Nanobody design against a bacterial immunity protein

The nanobody covered a surface made mostly of loops, where acidic side chains lay beside aromatic and aliphatic ones. This surface belonged to the target, immunity protein 8 of a bacterial polymorphic toxin system.

Target sequence: MNAEIKRLHSPDIHDLELYQPEVPEKFGFLLQVMVGPEGVDGEESFDIEVCTPKWLEETYGMNEVVIGRHHLIVREYNYQKIADTIQDFLRECTGESWIEVAEKVSRLGKWEFEDYID

Starting nanobody: QVQLVESGGGLVQAGGSLRLSCAASGRTDIIYATAWFRQAPGKEREFVAAVRWNGGTEYADSVKGRFTISRDNAKNTVFLQMNSLKPEDTAVYYCAALTDPRSVRTPENYDYWGQGTQVTVSS

This is the structural model for those sequences.
Amino acid sequence: MNAEIKRLHSPDIHDLELYQPEVPEKFGFLLQVMVGPEGVDGEESFDIEVCTPKWLEETYGMNEVVIGRHHLIVREYNYQKIADTIQDFLRECTGESWIEVAEKVSRLGKWEFEDYID
Amino acid sequence: QVQLVESGGGLVQAGGSLRLSCAASGRTDIIYATAWFRQAPGKEREFVAAVRWNGGTEYADSVKGRFTISRDNAKNTVFLQMNSLKPEDTAVYYCAALTDPRSVRTPENYDYWGQGTQVTVSS
Repeated sequence: MNAEIKRLHSPDIHDLELYQPEVPEKFGFLLQVMVGPEGVDGEESFDIEVCTPKWLEETYGMNEVVIGRHHLIVREYNYQKIADTIQDFLRECTGESWIEVAEKVSRLGKWEFEDYID
Repeated sequence: QVQLVESGGGLVQAGGSLRLSCAASGRTDIIYATAWFRQAPGKEREFVAAVRWNGGTEYADSVKGRFTISRDNAKNTVFLQMNSLKPEDTAVYYCAALTDPRSVRTPENYDYWGQGTQVTVSS
């Protein structure tokens, strides 16, 4: 079973392909990567914070320690580079069940079931 | 290769209760969701309730508030507690297993089925 991107979505960005941040080196937004089994309907959300180092510096105080899971850190906004990076990651997310695949995908983006213990 | 065996069906008076069990065996690690469907004579198989691998549940509107689905992971067993039973709940109840994140309400998405257990509610 292989992972497939079903769609990329952001509640904060109307059109990801046309998005231009006001400050090219300072932005952060939620990216919802909808992923499901290849060739089958069905999808689940894996959430990524797409952000720049300058955004991180201004968002977190000097005394904060950030565990940087589920962050995609970029120097500038490039839709195609982001999409290609995610696609490349997903090519290695394989398994015998959807849960096994989704656990591997969750290394990249926050899966709503990430903390579930079976 | 998942096997499902239902039990707990029977005859009960209206307003009564029954508890159905669905025991799963084989490759239970591939189960994404387990659901109950029911089929009355001359009618199509309809969704009743489902529980996902993470404990998330869904119910048909006709049973919400009366039926409770639950899971005992240690025994690979799913239960359907049916309270306040009505004559229209009379049907064969089927347990089914889904192996991917498709809709739990669609019987055609389910790869594995039990044999069914009869529930009869008399007035």

All structures and changes in binding were predicted by computer, and none was measured at the bench. Residues are numbered sequentially along each chain, not by an antibody scheme.

In CDR1 of the starting binder, Arg27 formed a salt bridge with target Glu96, Ile30 rested on target Ser97, and Tyr32 hydrogen-bonded to target Glu44. In CDR2, Trp53 lay against target Ile99, Trp111, Phe113 and Tyr116. CDR3 covered target Pro37, Val40, Gly42, Glu44 and Trp98. Each trial was built on, and compared with, the best design so far, called the parent.

1. The CDR2 mutation N54D left predicted affinity about the same. Aspartate lay against target Phe113 and Tyr116 just as the similarly shaped asparagine had, so a negative charge seemed tolerated there. The starting design remained the parent.

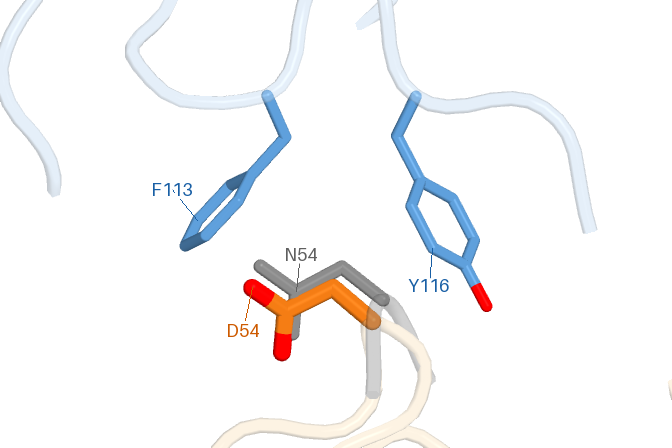
N54D beside target Phe113 and Tyr116, with the old side chain in gray, the new one in orange and target residues in blue. The close-ups each come from a single predicted structure, whose polar contacts are dashed; a bond that most other predictions lack is treated as absent in the text.

2. Combining N54D with D100F in CDR3 gave a predicted gain. Binder Asp100 had touched only target Val40, whereas Phe100 also reached Met1 and Pro37, a nonpolar patch suited to a phenyl ring. Binder Asp54 gained a backbone hydrogen bond to target Tyr116, the main chains of binder Pro101 and target Glu43 became hydrogen-bonded, and binder Arg102 moved from target Val40 to Asp41. Since N54D alone had been neutral, D100F was the likelier cause. Both were carried forward.

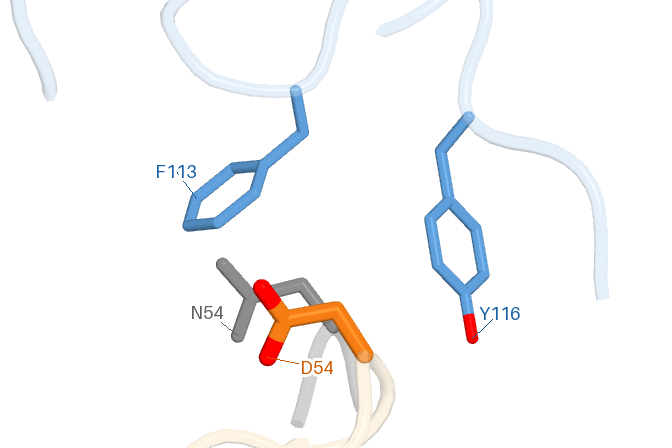
N54D with target Phe113 and Tyr116.

3. With T99V and P101L together in CDR3, predicted affinity fell sharply. Binder Thr99 had only grazed target Trp98, but Pro101 had nestled among target Pro37, Gly42, Glu43, Glu44 and Trp98. The variant could not be placed reliably on the target. Losing the proline was a plausible cause, although this trial did not separate the mutations, and neither was kept.

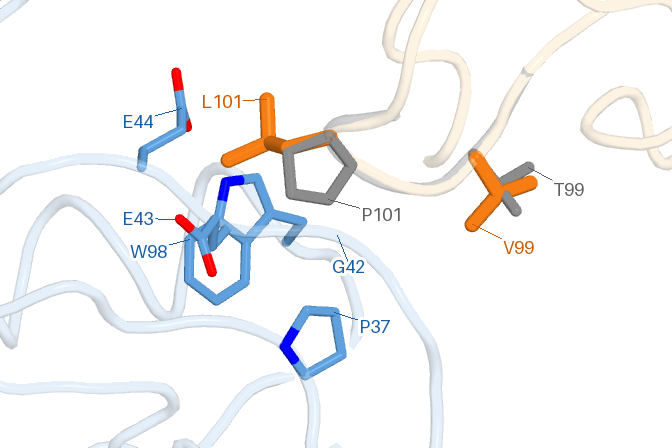
P101L and T99V laid onto the parent's pose, with target Pro37, Gly42, Glu43, Glu44 and Trp98.

4. T99E produced a better predicted binder, which became the parent. Like threonine, the glutamate only brushed target Trp98, and it added a faint touch on Met1. Elsewhere, binder Arg27 gained a hydrogen bond to the backbone of target Glu96. The glutamate's own contacts did not explain the gain, which may have been indirect.

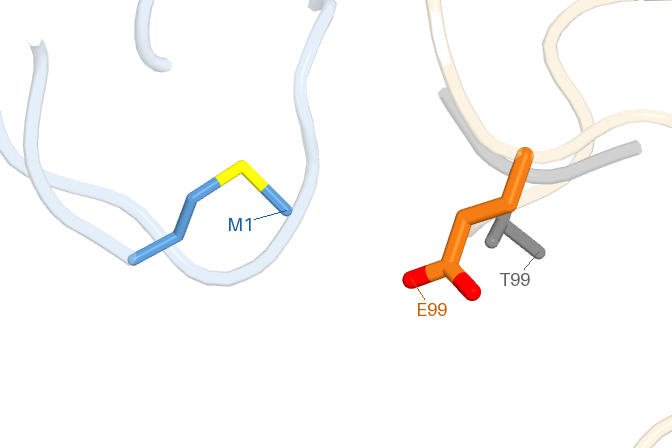
T99E near target Met1.

5. Predicted affinity was much lower after Y32H in CDR1. Tyrosine had hydrogen-bonded to target Glu44 and pressed against Glu44, Trp98 and Ile99, all of which histidine scarcely reached. The bond from binder Arg27 to the target Glu96 backbone also disappeared. The smaller ring was probably too short for the site, and Tyr32 stayed.

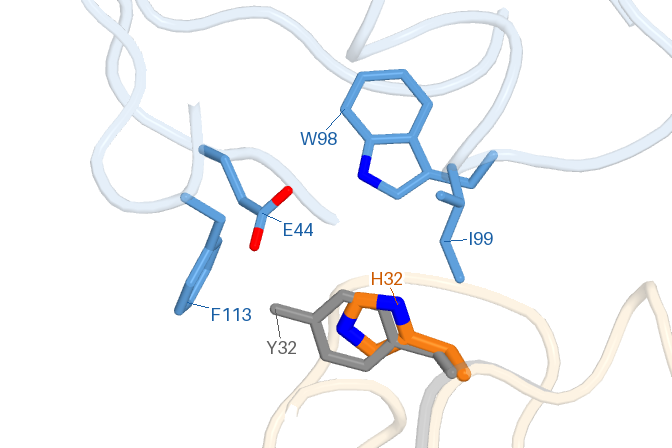
Y32H with target Glu44, Trp98, Ile99 and Phe113.

6. F100Y made no appreciable difference to predicted affinity. Tyrosine covered target Met1, Pro37 and Val40 as phenylalanine had, suggesting that the ring mattered and the hydroxyl was merely tolerated. A new hydrogen bond from binder framework residue Asn73 to target Asp118 brought no evident advantage, and the parent was retained.

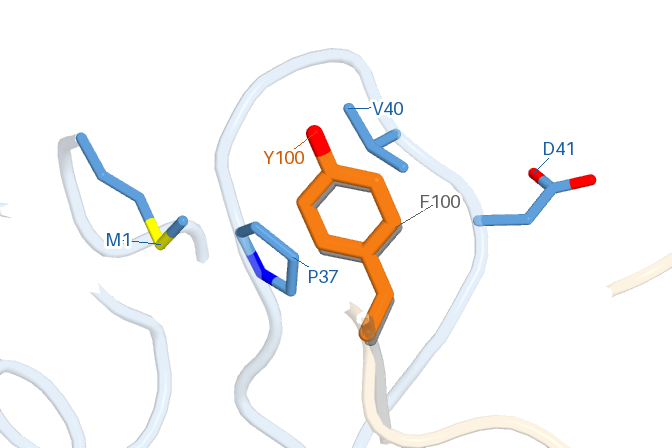
F100Y with target Met1, Pro37, Val40 and Asp41.

7. After R102M in CDR3, predicted affinity held roughly steady. Methionine still leaned on target Asp41 but could not make arginine's hydrogen bond to that residue's backbone. Neither this bond nor the positive charge therefore seemed essential. The mutation was not adopted.

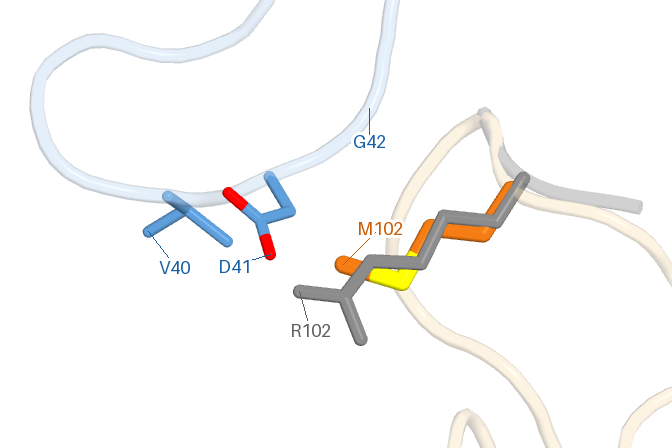
R102M beside target Val40, Asp41 and Gly42.

8. F100M was expected to hurt binding and was set aside. Methionine kept contact with target Met1 and Pro37 but lost Val40, while binder Arg27 and Arg102 lost their hydrogen bonds to the backbones of target Glu96 and Asp41. A flexible nonpolar chain apparently covered this patch less well than a flat ring.

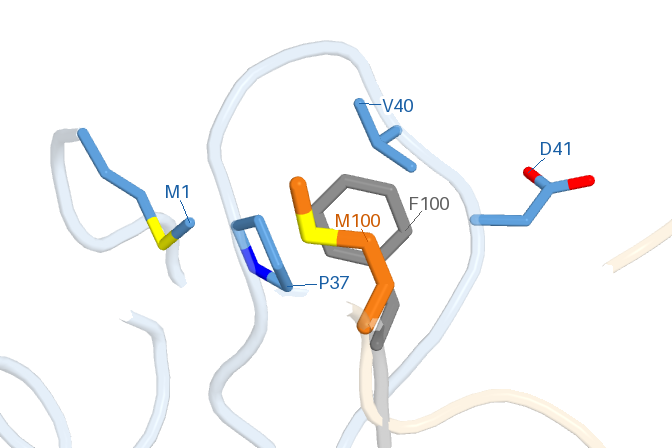
F100M with target Met1, Pro37, Val40 and Asp41.

9. Pairing D29S in CDR1 with P101G brought a large predicted loss. Serine removed a negative charge close to target Glu96, which in principle should relieve repulsion, but glycine held none of the proline's contacts steadily. The binder shifted, its Phe100 sliding from target Met1 and Val40 toward Gly42 and Trp98. A loosened CDR3 was a reasonable explanation, though neither mutation was tested alone. Both were discarded.

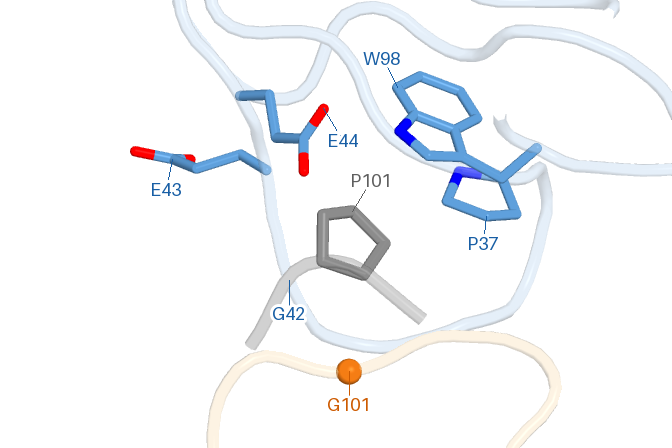
P101G with target Pro37, Gly42, Glu43, Glu44 and Trp98.

10. P101M on its own gave a far poorer predicted binder, so the parent stood. No dependable pose emerged from which to read new contacts. Leucine, glycine and methionine at this position had each now accompanied a large loss. Proline's compact ring probably both fitted against target Pro37 and Trp98 and held the main chain in place for its bond to target Glu43.

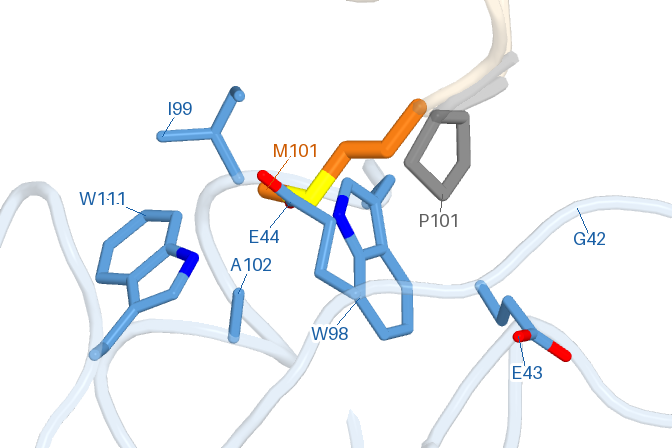
P101M laid onto the parent's pose, with target Gly42, Glu43, Glu44, Trp98, Ile99, Ala102 and Trp111.

11. When W53Y was combined with F100N, predicted affinity fell. Binder Tyr53 kept target Ile99, Trp111 and Phe113 but lost Tyr116, and the small, polar Asn100 kept target Pro37 and Val40 but lost Met1. Binder Arg27 and Arg102 also gave up their bonds to the target backbone. Reduced nonpolar contact at either site could have been responsible, and neither mutation went forward.

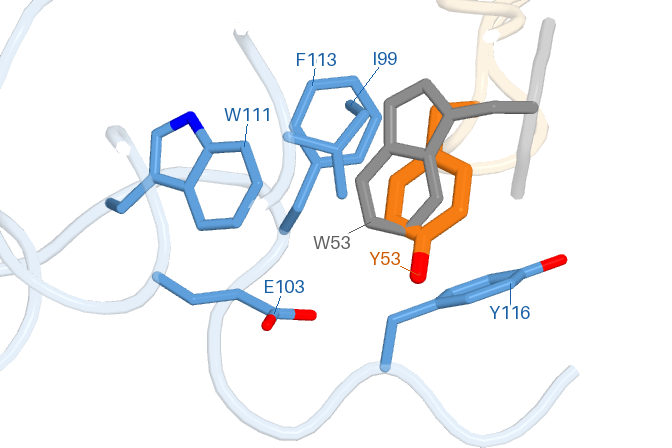
W53Y with target Ile99, Glu103, Trp111, Phe113 and Tyr116.

12. I30P with R102K lowered predicted affinity greatly, leaving the parent in place. Binder Pro30 touched target Ile99 instead of Ser97, and nearby binder Arg27 lost its bond to the target Glu96 backbone. Binder Lys102 stayed against target Asp41 without a hydrogen bond. Because R102M had shed that bond harmlessly, distortion of CDR1 by proline seemed the likelier cause, though it was not isolated.

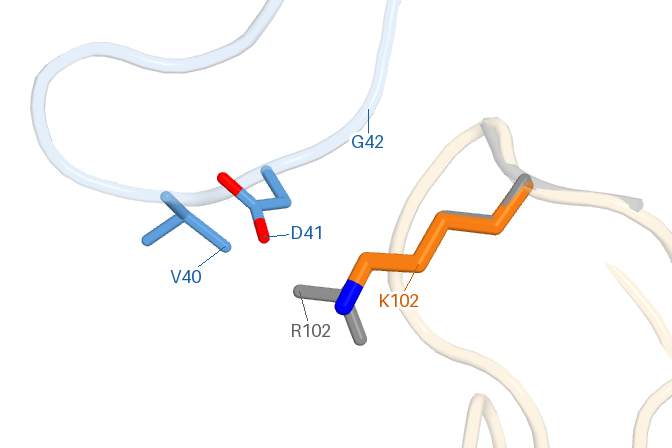
R102K beside target Val40, Asp41 and Gly42.

13. With W53F, predicted affinity rose sharply, and the variant became the parent. Phenylalanine met the same target residues as tryptophan, namely Ile99, Trp111, Phe113 and Tyr116, so the contacts alone did not explain the gain. The smaller, wholly nonpolar ring may have fitted this hydrophobic cluster more comfortably.

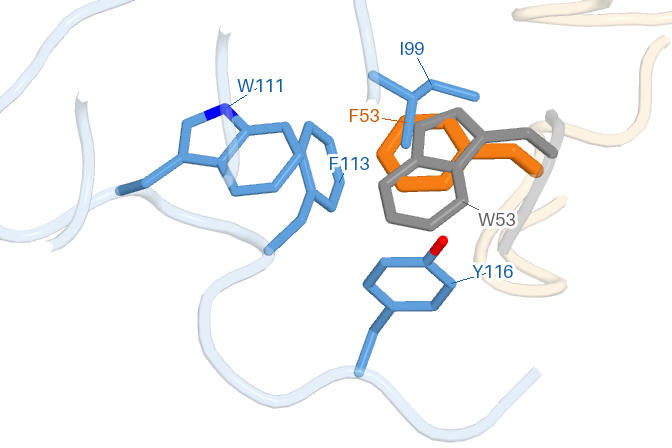
W53F among target Ile99, Trp111, Phe113 and Tyr116.

14. F53W together with R102S led to a large predicted loss, and both were dropped. Tryptophan kept phenylalanine's partners, while serine kept the hydrogen bond to the backbone of target Asp41 but no longer packed against that residue. Reversing the previous gain could have accounted for the whole loss, so the effect of serine remained unknown.

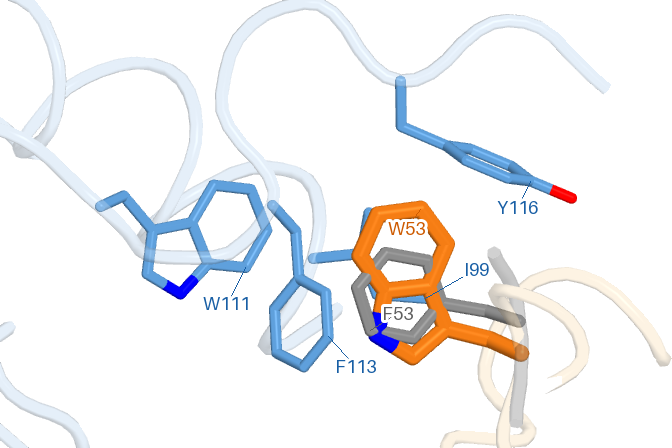
F53W among target Ile99, Trp111, Phe113 and Tyr116.

15. F53Y was expected to hurt binding severely and was not kept. Tyrosine retained target Ile99, Trp111 and Phe113 but lost Tyr116, as it had in trial 11. The added hydroxyl, tolerated at binder position 100, may have lacked room or a polar partner here.

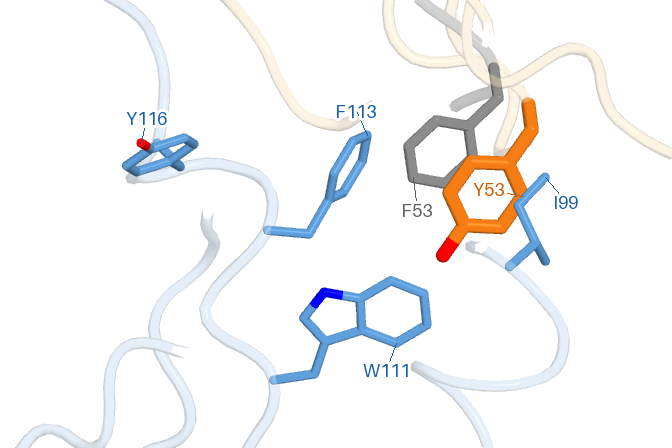
F53Y among target Ile99, Trp111, Phe113 and Tyr116.

The best design came from trial 13 and carried W53F, N54D, T99E and D100F. Its predicted affinity was much higher than that of the starting nanobody, and its interface was modelled with confidence.

Final nanobody: QVQLVESGGGLVQAGGSLRLSCAASGRTDIIYATAWFRQAPGKEREFVAAVRFDGGTEYADSVKGRFTISRDNAKNTVFLQMNSLKPEDTAVYYCAALEFPRSVRTPENYDYWGQGTQVTVSS

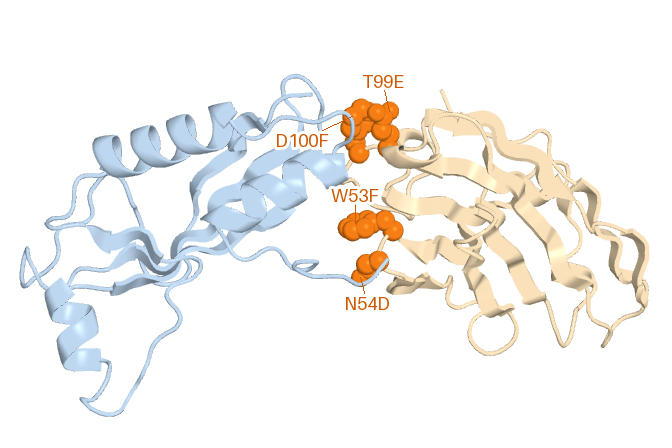
The whole final complex, with the target in pale blue, the binder in pale orange and the side chains that differ from the start as orange spheres.

Overall, the predictions favored a binder with aromatic rings on two nonpolar patches of the target. At binder position 53, facing target Ile99, Trp111, Phe113 and Tyr116, they strongly preferred phenylalanine to tryptophan or tyrosine. At binder position 100, over target Pro37 and Val40, they favored phenylalanine or tyrosine over methionine and probably over small polar residues. They also favored keeping binder Pro101 against target Glu43 and Trp98, and binder Tyr32 within hydrogen-bonding reach of target Glu44. Elsewhere on the binder, glutamate was preferred to threonine at 99, position 54 accepted asparagine or aspartate, and position 102 accepted arginine or methionine. The mutations to avoid, by these predictions, were those that replaced the binder's Pro101, shortened its Tyr32, enlarged its Phe53 or, less certainly, put a proline at its position 30.